The target is an addiction module toxin of the RelE/StbE family, from the Terrabacteria group.

Target sequence: MHKLRINPMATEDLIEIRDYIMKELENPTAAVNVVRKIIESYEQLKEFPMLGVDLSTKVNVQTDFRYLVSGSYIVFYQADNESVSIYRILYARRDYLKILFPNEVDID

Starting antibody Fv, numbered sequentially along each chain: VH: QVQLQESGAGLVKPSETLSLTCGVAGGSIRLYAWSWIRQPPGKGLEWIGEITLLLPPSYNPSLKSRVTISVDTSKSQFSLKLSSVTAADTAVYYCARLPGPYFYYDDTAYWGQGTLVTVSS VL: DIQMTQSPSILSASVGDRVTITCRASQSVGIYVAWYQQKPGKAPTLVIYDADSLASGVPSRFSGTESGTEFTLTISSLQPDDFATYYCQQYKLGSSTFGQGTKLEIK

The predicted pose of the binder on its target:
Amino acid sequence: MHKLRINPMATEDLIEIRDYIMKELENPTAAVNVVRKIIESYEQLKEFPMLGVDLSTKVNVQTDFRYLVSGSYIVFYQADNESVSIYRILYARRDYLKILFPNEVDID
Amino acid sequence: QVQLQESGAGLVKPSETLSLTCGVAGGSIRLYAWSWIRQPPGKGLEWIGEITLLLPPSYNPSLKSRVTISVDTSKSQFSLKLSSVTAADTAVYYCARLPGPYFYYDDTAYWGQGTLVTVSS
Amino acid sequence: DIQMTQSPSILSASVGDRVTITCRASQSVGIYVAWYQQKPGKAPTLVIYDADSLASGVPSRFSGTESGTEFTLTISSLQPDDFATYYCQQYKLGSSTFGQGTKLEIK
């Protein structure tokens, strides 16, 4: 099995997601459920590191990122022979390509 | 290096509330799950519960009605309260950062040195 | 809730022996099992996490295995420093559970 490593930025992304649902949508039950579902979805990567989609097939930028979709959220990660690194966890309707590739122009 | 240290009263009267605080140095309290564990003299380890910023605290079902775990990020501390104590609650109490599926993880765990809390008249 | 049944309670062995300690989960916990070593008067220390991963600084004579709901800790060649009490812990669900412990004593 691969070791799962969560980038601190991804942990902060999860906190931000929980806080938004809890505070702005006033739904603490949904906040907890969404966070749990996201965590459960990327824990599969310990056993199946290539489960996600290769992002380079979807964008015009050279990248080794892969992604999983969990509800309205996208989990961006990288995998090597020994580990899986969760990089960011972003809302699907956000301009996540700009967040991931801030110096690139007109990413599809 | 992450360092944990328990503090609080070592003697508590029956029916009162046991209260402990764990200070966390050398790492971010926001990014991990933080646990309380106890060990009665001569007996095994008993998990009390854990807390994160992401999820509600989780508690040992046998203790759930009496236990509250909280975190204060501004002080880099997390705390245990155990109400209505009896002699059966006499134990060494540990705070810890243990392996878990939810957060960033390195190849080690961190435990405090432990503090004996005695419940006696 | 998930019970962790640890065996044996006491294990007597000599330096150089191969020893095995077993934990059985009452239901599936995946790979989320850790093993701890505890010496008298000290806090526990992590030996194995995620069923078979060696913790930082732990000698390679320690190993863990998983088969369904059965988890083992093995010490391939027992050293004097290894006489201690060992605990397993499951952490798959929101309620974690320790095994009852195995005291590893000199024969």

Nothing here has been measured: structures and effects on binding alike are a model's predictions.

Q: What happens with L to Y at heavy position 55, in CDR-H2, together with Y to F at light position 32, in CDR-L1?

A: Computed binding goes down. In the starting design, our template, heavy L55 grazes target R18, V32, V35 and R36, while light Y32 rests against target K46. The variant cannot be placed reliably, and neither swap can be blamed alone.

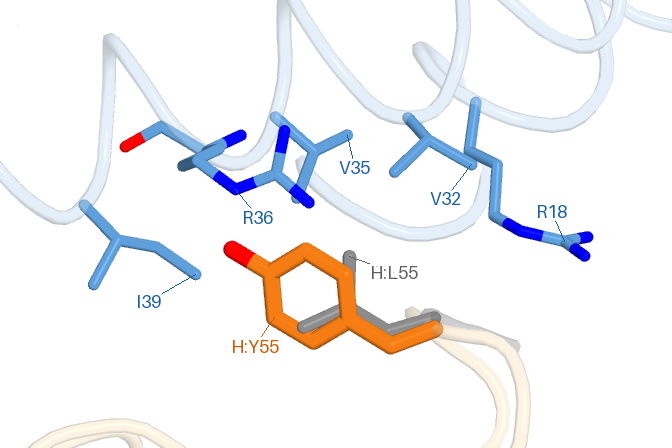
L to Y at heavy position 55, with the old side chain gray, the new one orange, and target R18, V32, V35, R36 and I39 blue. Only one of the repeated predictions is pictured each time, with dashes for its possible hydrogen bonds; the text goes by what most predictions agree on, which may be fewer bonds.

Q: How about L to S at heavy position 54, in CDR-H2, with F to S at heavy position 103, in CDR-H3?

A: The pair underperforms in silico. Heavy L54 lies against target L14 and I15, and heavy F103 against target T11. The new pose is uncertain, but small, polar serines probably cover this helix less well.

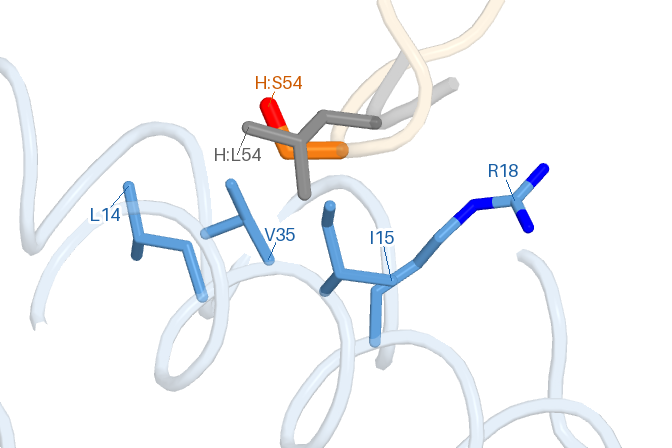
L to S at heavy position 54, beside target L14, I15, R18 and V35.

Q: Does L to I at heavy position 55 make a difference?

A: It is predicted to diminish binding. The leucine only brushes the target, and the variant has no dependable pose, so the contacts do not explain why. Isoleucine's branching near the backbone may suit this loop poorly.

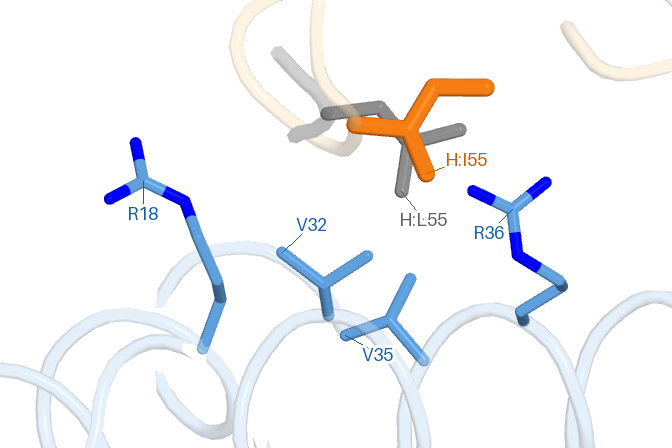
L to I at heavy position 55, near target R18, V32, V35 and R36.

Q: What about Y to F at heavy position 105, in CDR-H3?

A: Computed binding goes up, and this becomes the template. Neither ring touches the target consistently, but heavy Y102 gains a hydrogen bond to target K46. Removing the hydroxyl may act indirectly, by changing how the loop settles.

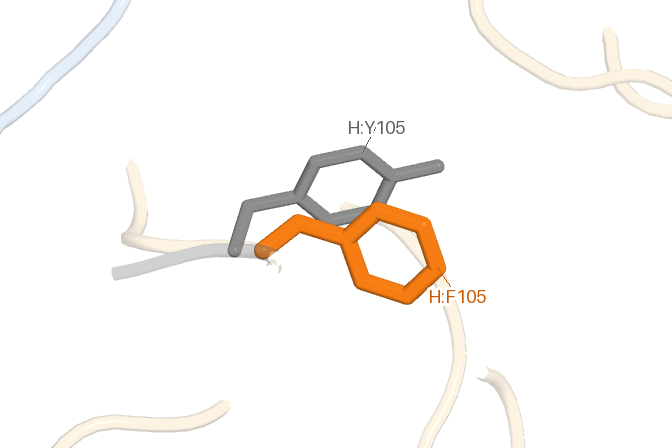
Y to F at heavy position 105, with the old binder laid onto the new pose and no target residue close enough to draw.

Q: How does D to Q at light position 52, in CDR-L2, fare?

A: This swap is predicted to be damaging. Light D52 forms a salt bridge with target K3. No reliable pose emerges, but neutral glutamine cannot pair charges with lysine, which is the likely cost.

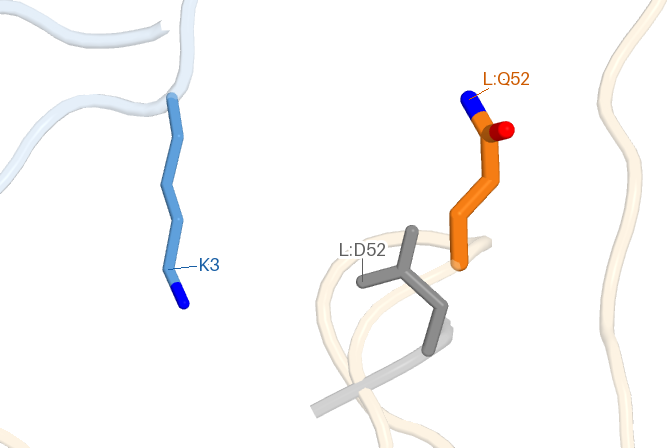
D to Q at light position 52, beside target K3.

Q: What follows from R to F at heavy position 30, in CDR-H1?

A: Computed binding goes down sharply. Heavy R30 makes a salt bridge with target E12 and leans on target I15. The variant's placement is unclear; a ring could supply nonpolar contact but no charge, suggesting that the bridge matters.

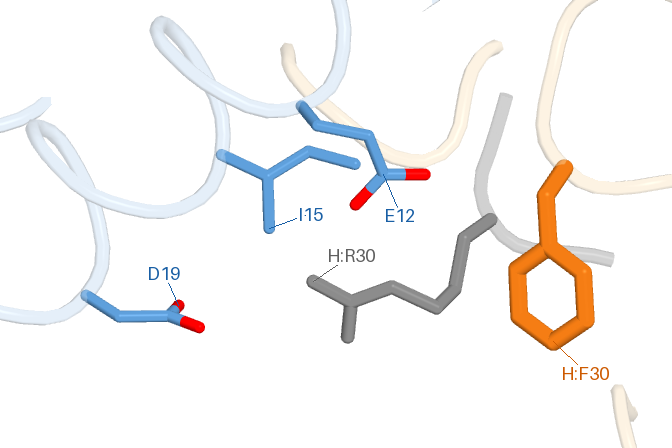
R to F at heavy position 30, near target E12, I15 and D19.

Q: Suppose CDR-H3 takes both Y to N at heavy position 102 and Y to E at heavy position 104?

A: The combination is predicted to be very damaging. Heavy Y102 sits against target L4, I39 and E43 and hydrogen-bonds to E43 and K46, while heavy Y104 covers target P8. Losing both rings may remove too much packing, but without a trustworthy pose or separate swaps, this round cannot say.

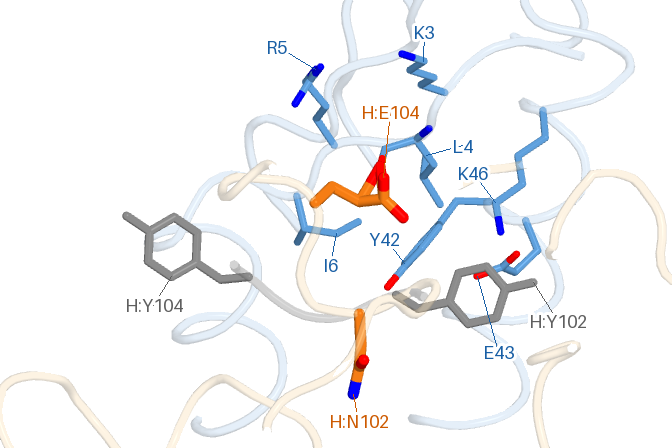
Y to N at heavy position 102 and Y to E at heavy position 104, with target residues including L4, E43 and K46.

Q: And Y to Q at heavy position 102, alone?

A: It is predicted to be tolerated, with no clear gain, so the template stays. Glutamine keeps the packing against target I39 and E43 and the hydrogen bond to E43, but loses L4 and K46. Apparently this position does not require a ring.

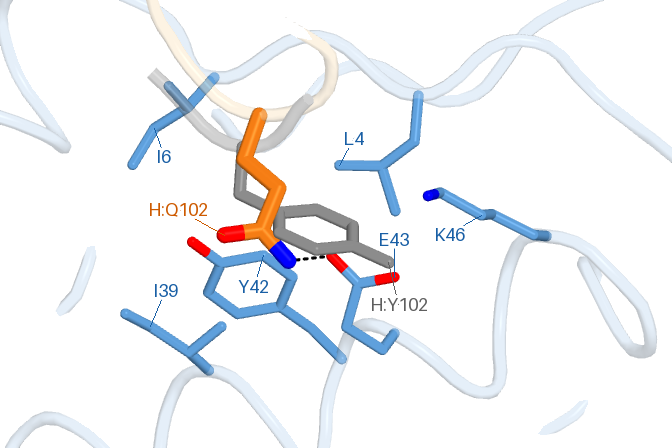
Y to Q at heavy position 102, with target residues including L4, I39, E43 and K46.

Q: What does L to N at heavy position 31, in CDR-H1, do?

A: It underperforms badly in silico. Heavy L31 nestles against target T11 and E12. The variant has no settled pose, though one possibility is that asparagine's amide is shielded from water without finding hydrogen-bond partners.

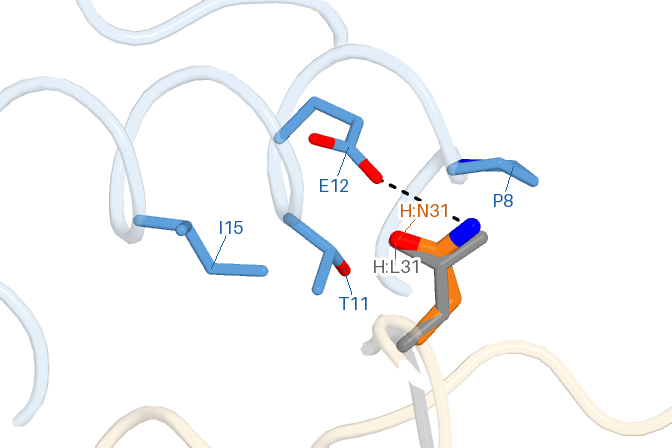
L to N at heavy position 31, near target P8, T11, E12 and I15.

Q: What if G to R at heavy position 100 accompanies Y to S at heavy position 102, both in CDR-H3?

A: Together they are predicted to boost binding, and both enter the template. Heavy R100, like the glycine, makes no lasting target contact. Heavy S102 gives up the ring's packing and the bond to target K46, keeps a hydrogen bond to target E43, and adds a backbone hydrogen bond with target Y42.

Elsewhere, heavy L55 now meets target R36, heavy F105 meets target R5, and heavy F103 gains a backbone hydrogen bond with target T11, while heavy Y104 leaves target P8. The interface seems to reseat itself, and neither swap can claim sole credit.

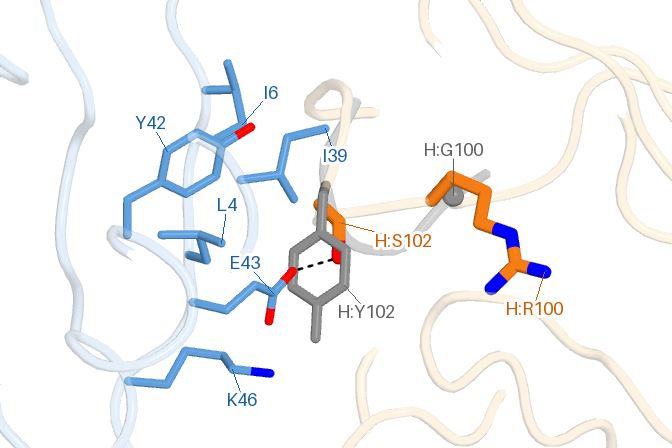
Y to S at heavy position 102 and G to R at heavy position 100, with target residues including Y42, E43 and K46.

Q: Where does Y to D at light position 32 lead?

A: Computed binding goes up greatly, and the swap is carried forward. The tyrosine touches and hydrogen-bonds to target K46; aspartate forms a salt bridge with it instead. It also sits near the like-charged target E43, but the attraction presumably outweighs that repulsion.

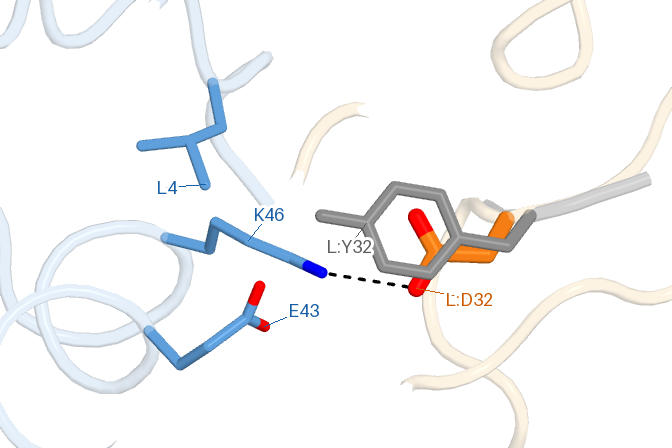
Y to D at light position 32, beside target L4, E43 and K46.

Q: How about L to D at heavy position 54 with D to A at light position 52?

A: This round is predicted to diminish binding severely. Heavy L54 fits against target L14, I15 and V35, and light D52 pairs with target K3. The new arrangement is uncertain, but a charge on a nonpolar patch and a lost salt bridge could both contribute.

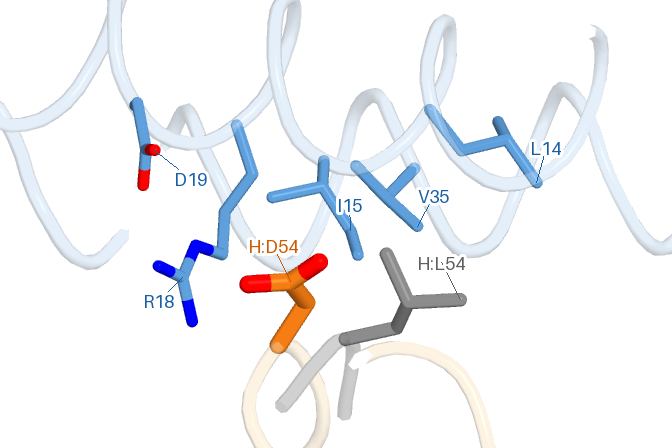
L to D at heavy position 54, laid onto the earlier design's pose, with target residues including L14, I15 and V35.

Q: What comes of L to G at heavy position 31 with F to Y at heavy position 105?

A: Computed binding holds about level, and the template is unchanged. Glycine trades leucine's packing against target T11 and E12 for faint contact with T11 and I15. Either ring at heavy 105 lies against target R5, and heavy R30 gains a salt bridge with target D19, which may compensate. Heavy L31 is thus replaceable in this setting, so lost packing alone may not explain the asparagine result.

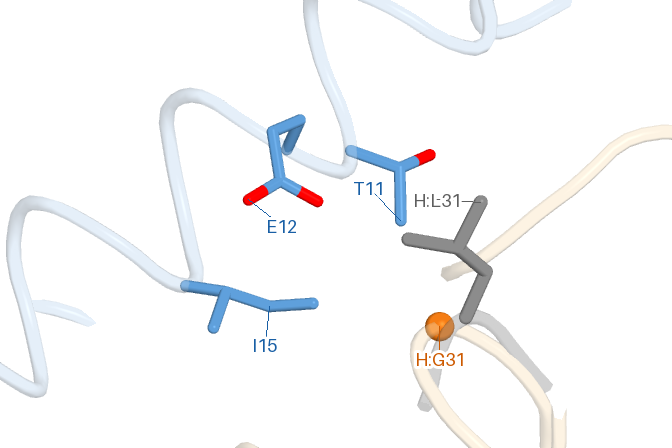
L to G at heavy position 31, near target T11, E12 and I15.

Q: Consider F to W at heavy position 103 with D to G at light position 50, in CDR-L2. Which way does it go?

A: The variant underperforms in silico. Tryptophan preserves the backbone hydrogen bond with target T11 and the packing against target I39. Glycine, however, loses the salt bridge to target R5 and most contact with target K3, and heavy L55 slips off target I39. The missing aspartate is the likelier cause, though it is not isolated.

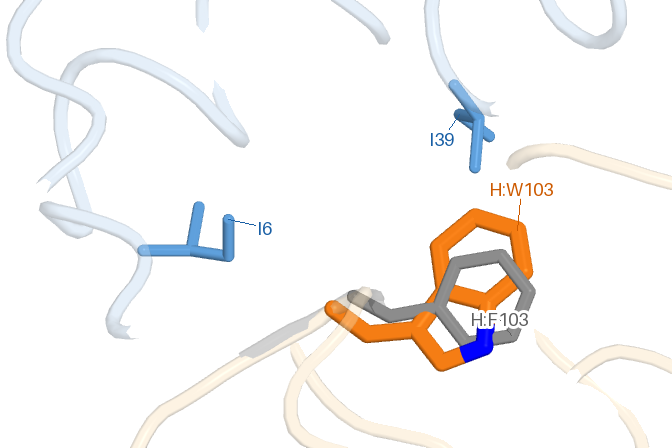
F to W at heavy position 103, beside target I6 and I39.

Q: And D to E at light position 50?

A: This is predicted to be tolerated, without improving on the template, which keeps its aspartate. Both acids lie against target K3 and bridge to target R5, so charge seems to matter more than length.

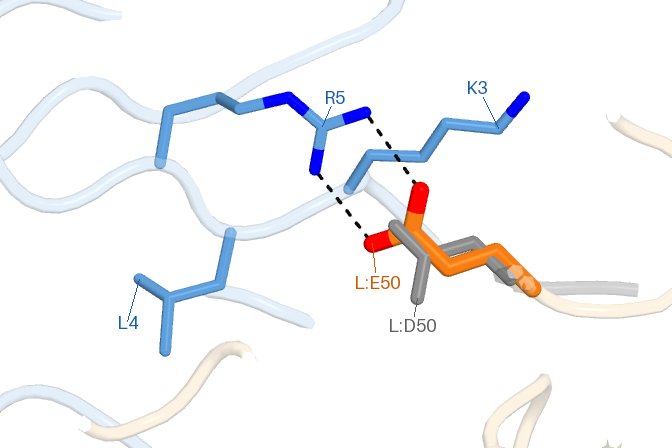
D to E at light position 50, near target K3, L4 and R5.

Q: What happens with P to Y at heavy position 101, in CDR-H3, and I to K at light position 31, in CDR-L1?

A: Computed binding goes down steeply. Heavy 101 still only skims target L4 and I6, now also R5, and light 31 still rests on target K3, so the contacts explain little. Losing proline's rigidity or setting lysine beside lysine might be responsible.

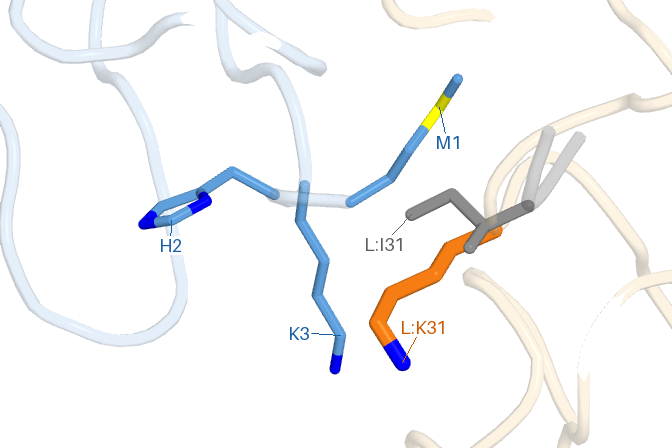
I to K at light position 31, beside target M1, H2 and K3.

The best design far outperforms the start in silico and has a confidently modelled interface. It carries G to R at heavy position 100, Y to S at heavy position 102, Y to F at heavy position 105, and Y to D at light position 32.

Its sequence: VH: QVQLQESGAGLVKPSETLSLTCGVAGGSIRLYAWSWIRQPPGKGLEWIGEITLLLPPSYNPSLKSRVTISVDTSKSQFSLKLSSVTAADTAVYYCARLPRPSFYFDDTAYWGQGTLVTVSS VL: DIQMTQSPSILSASVGDRVTITCRASQSVGIDVAWYQQKPGKAPTLVIYDADSLASGVPSRFSGTESGTEFTLTISSLQPDDFATYYCQQYKLGSSTFGQGTKLEIK

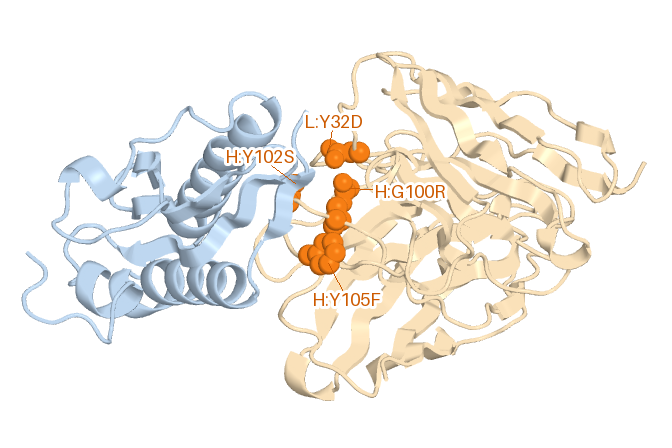
The whole final complex, with the target pale blue, the binder pale orange, and side chains that differ from the start as orange spheres.

What, then, does this target want? The predictions favor complementary charges: acids at light 32, 50 and 52 facing target K46, R5 and K3 respectively, and arginine at heavy 30 facing target E12. Along the target's helices they favor nonpolar side chains, with heavy L54 against target L14, I15 and V35, heavy L55 against target R36 and I39, and heavy F103 against target I39. In CDR-H3 they favor a ring at heavy 105 over target R5 and a hydrogen-bond donor at heavy 102 for target E43, with serine doing best in the company of heavy R100.

The predictions argue against removing the salt bridges, and against asparagine at heavy 31 or isoleucine at heavy 55. On evidence from paired swaps only, they also discourage a polar residue at heavy 54, and tyrosine at heavy 101 combined with lysine at light 31.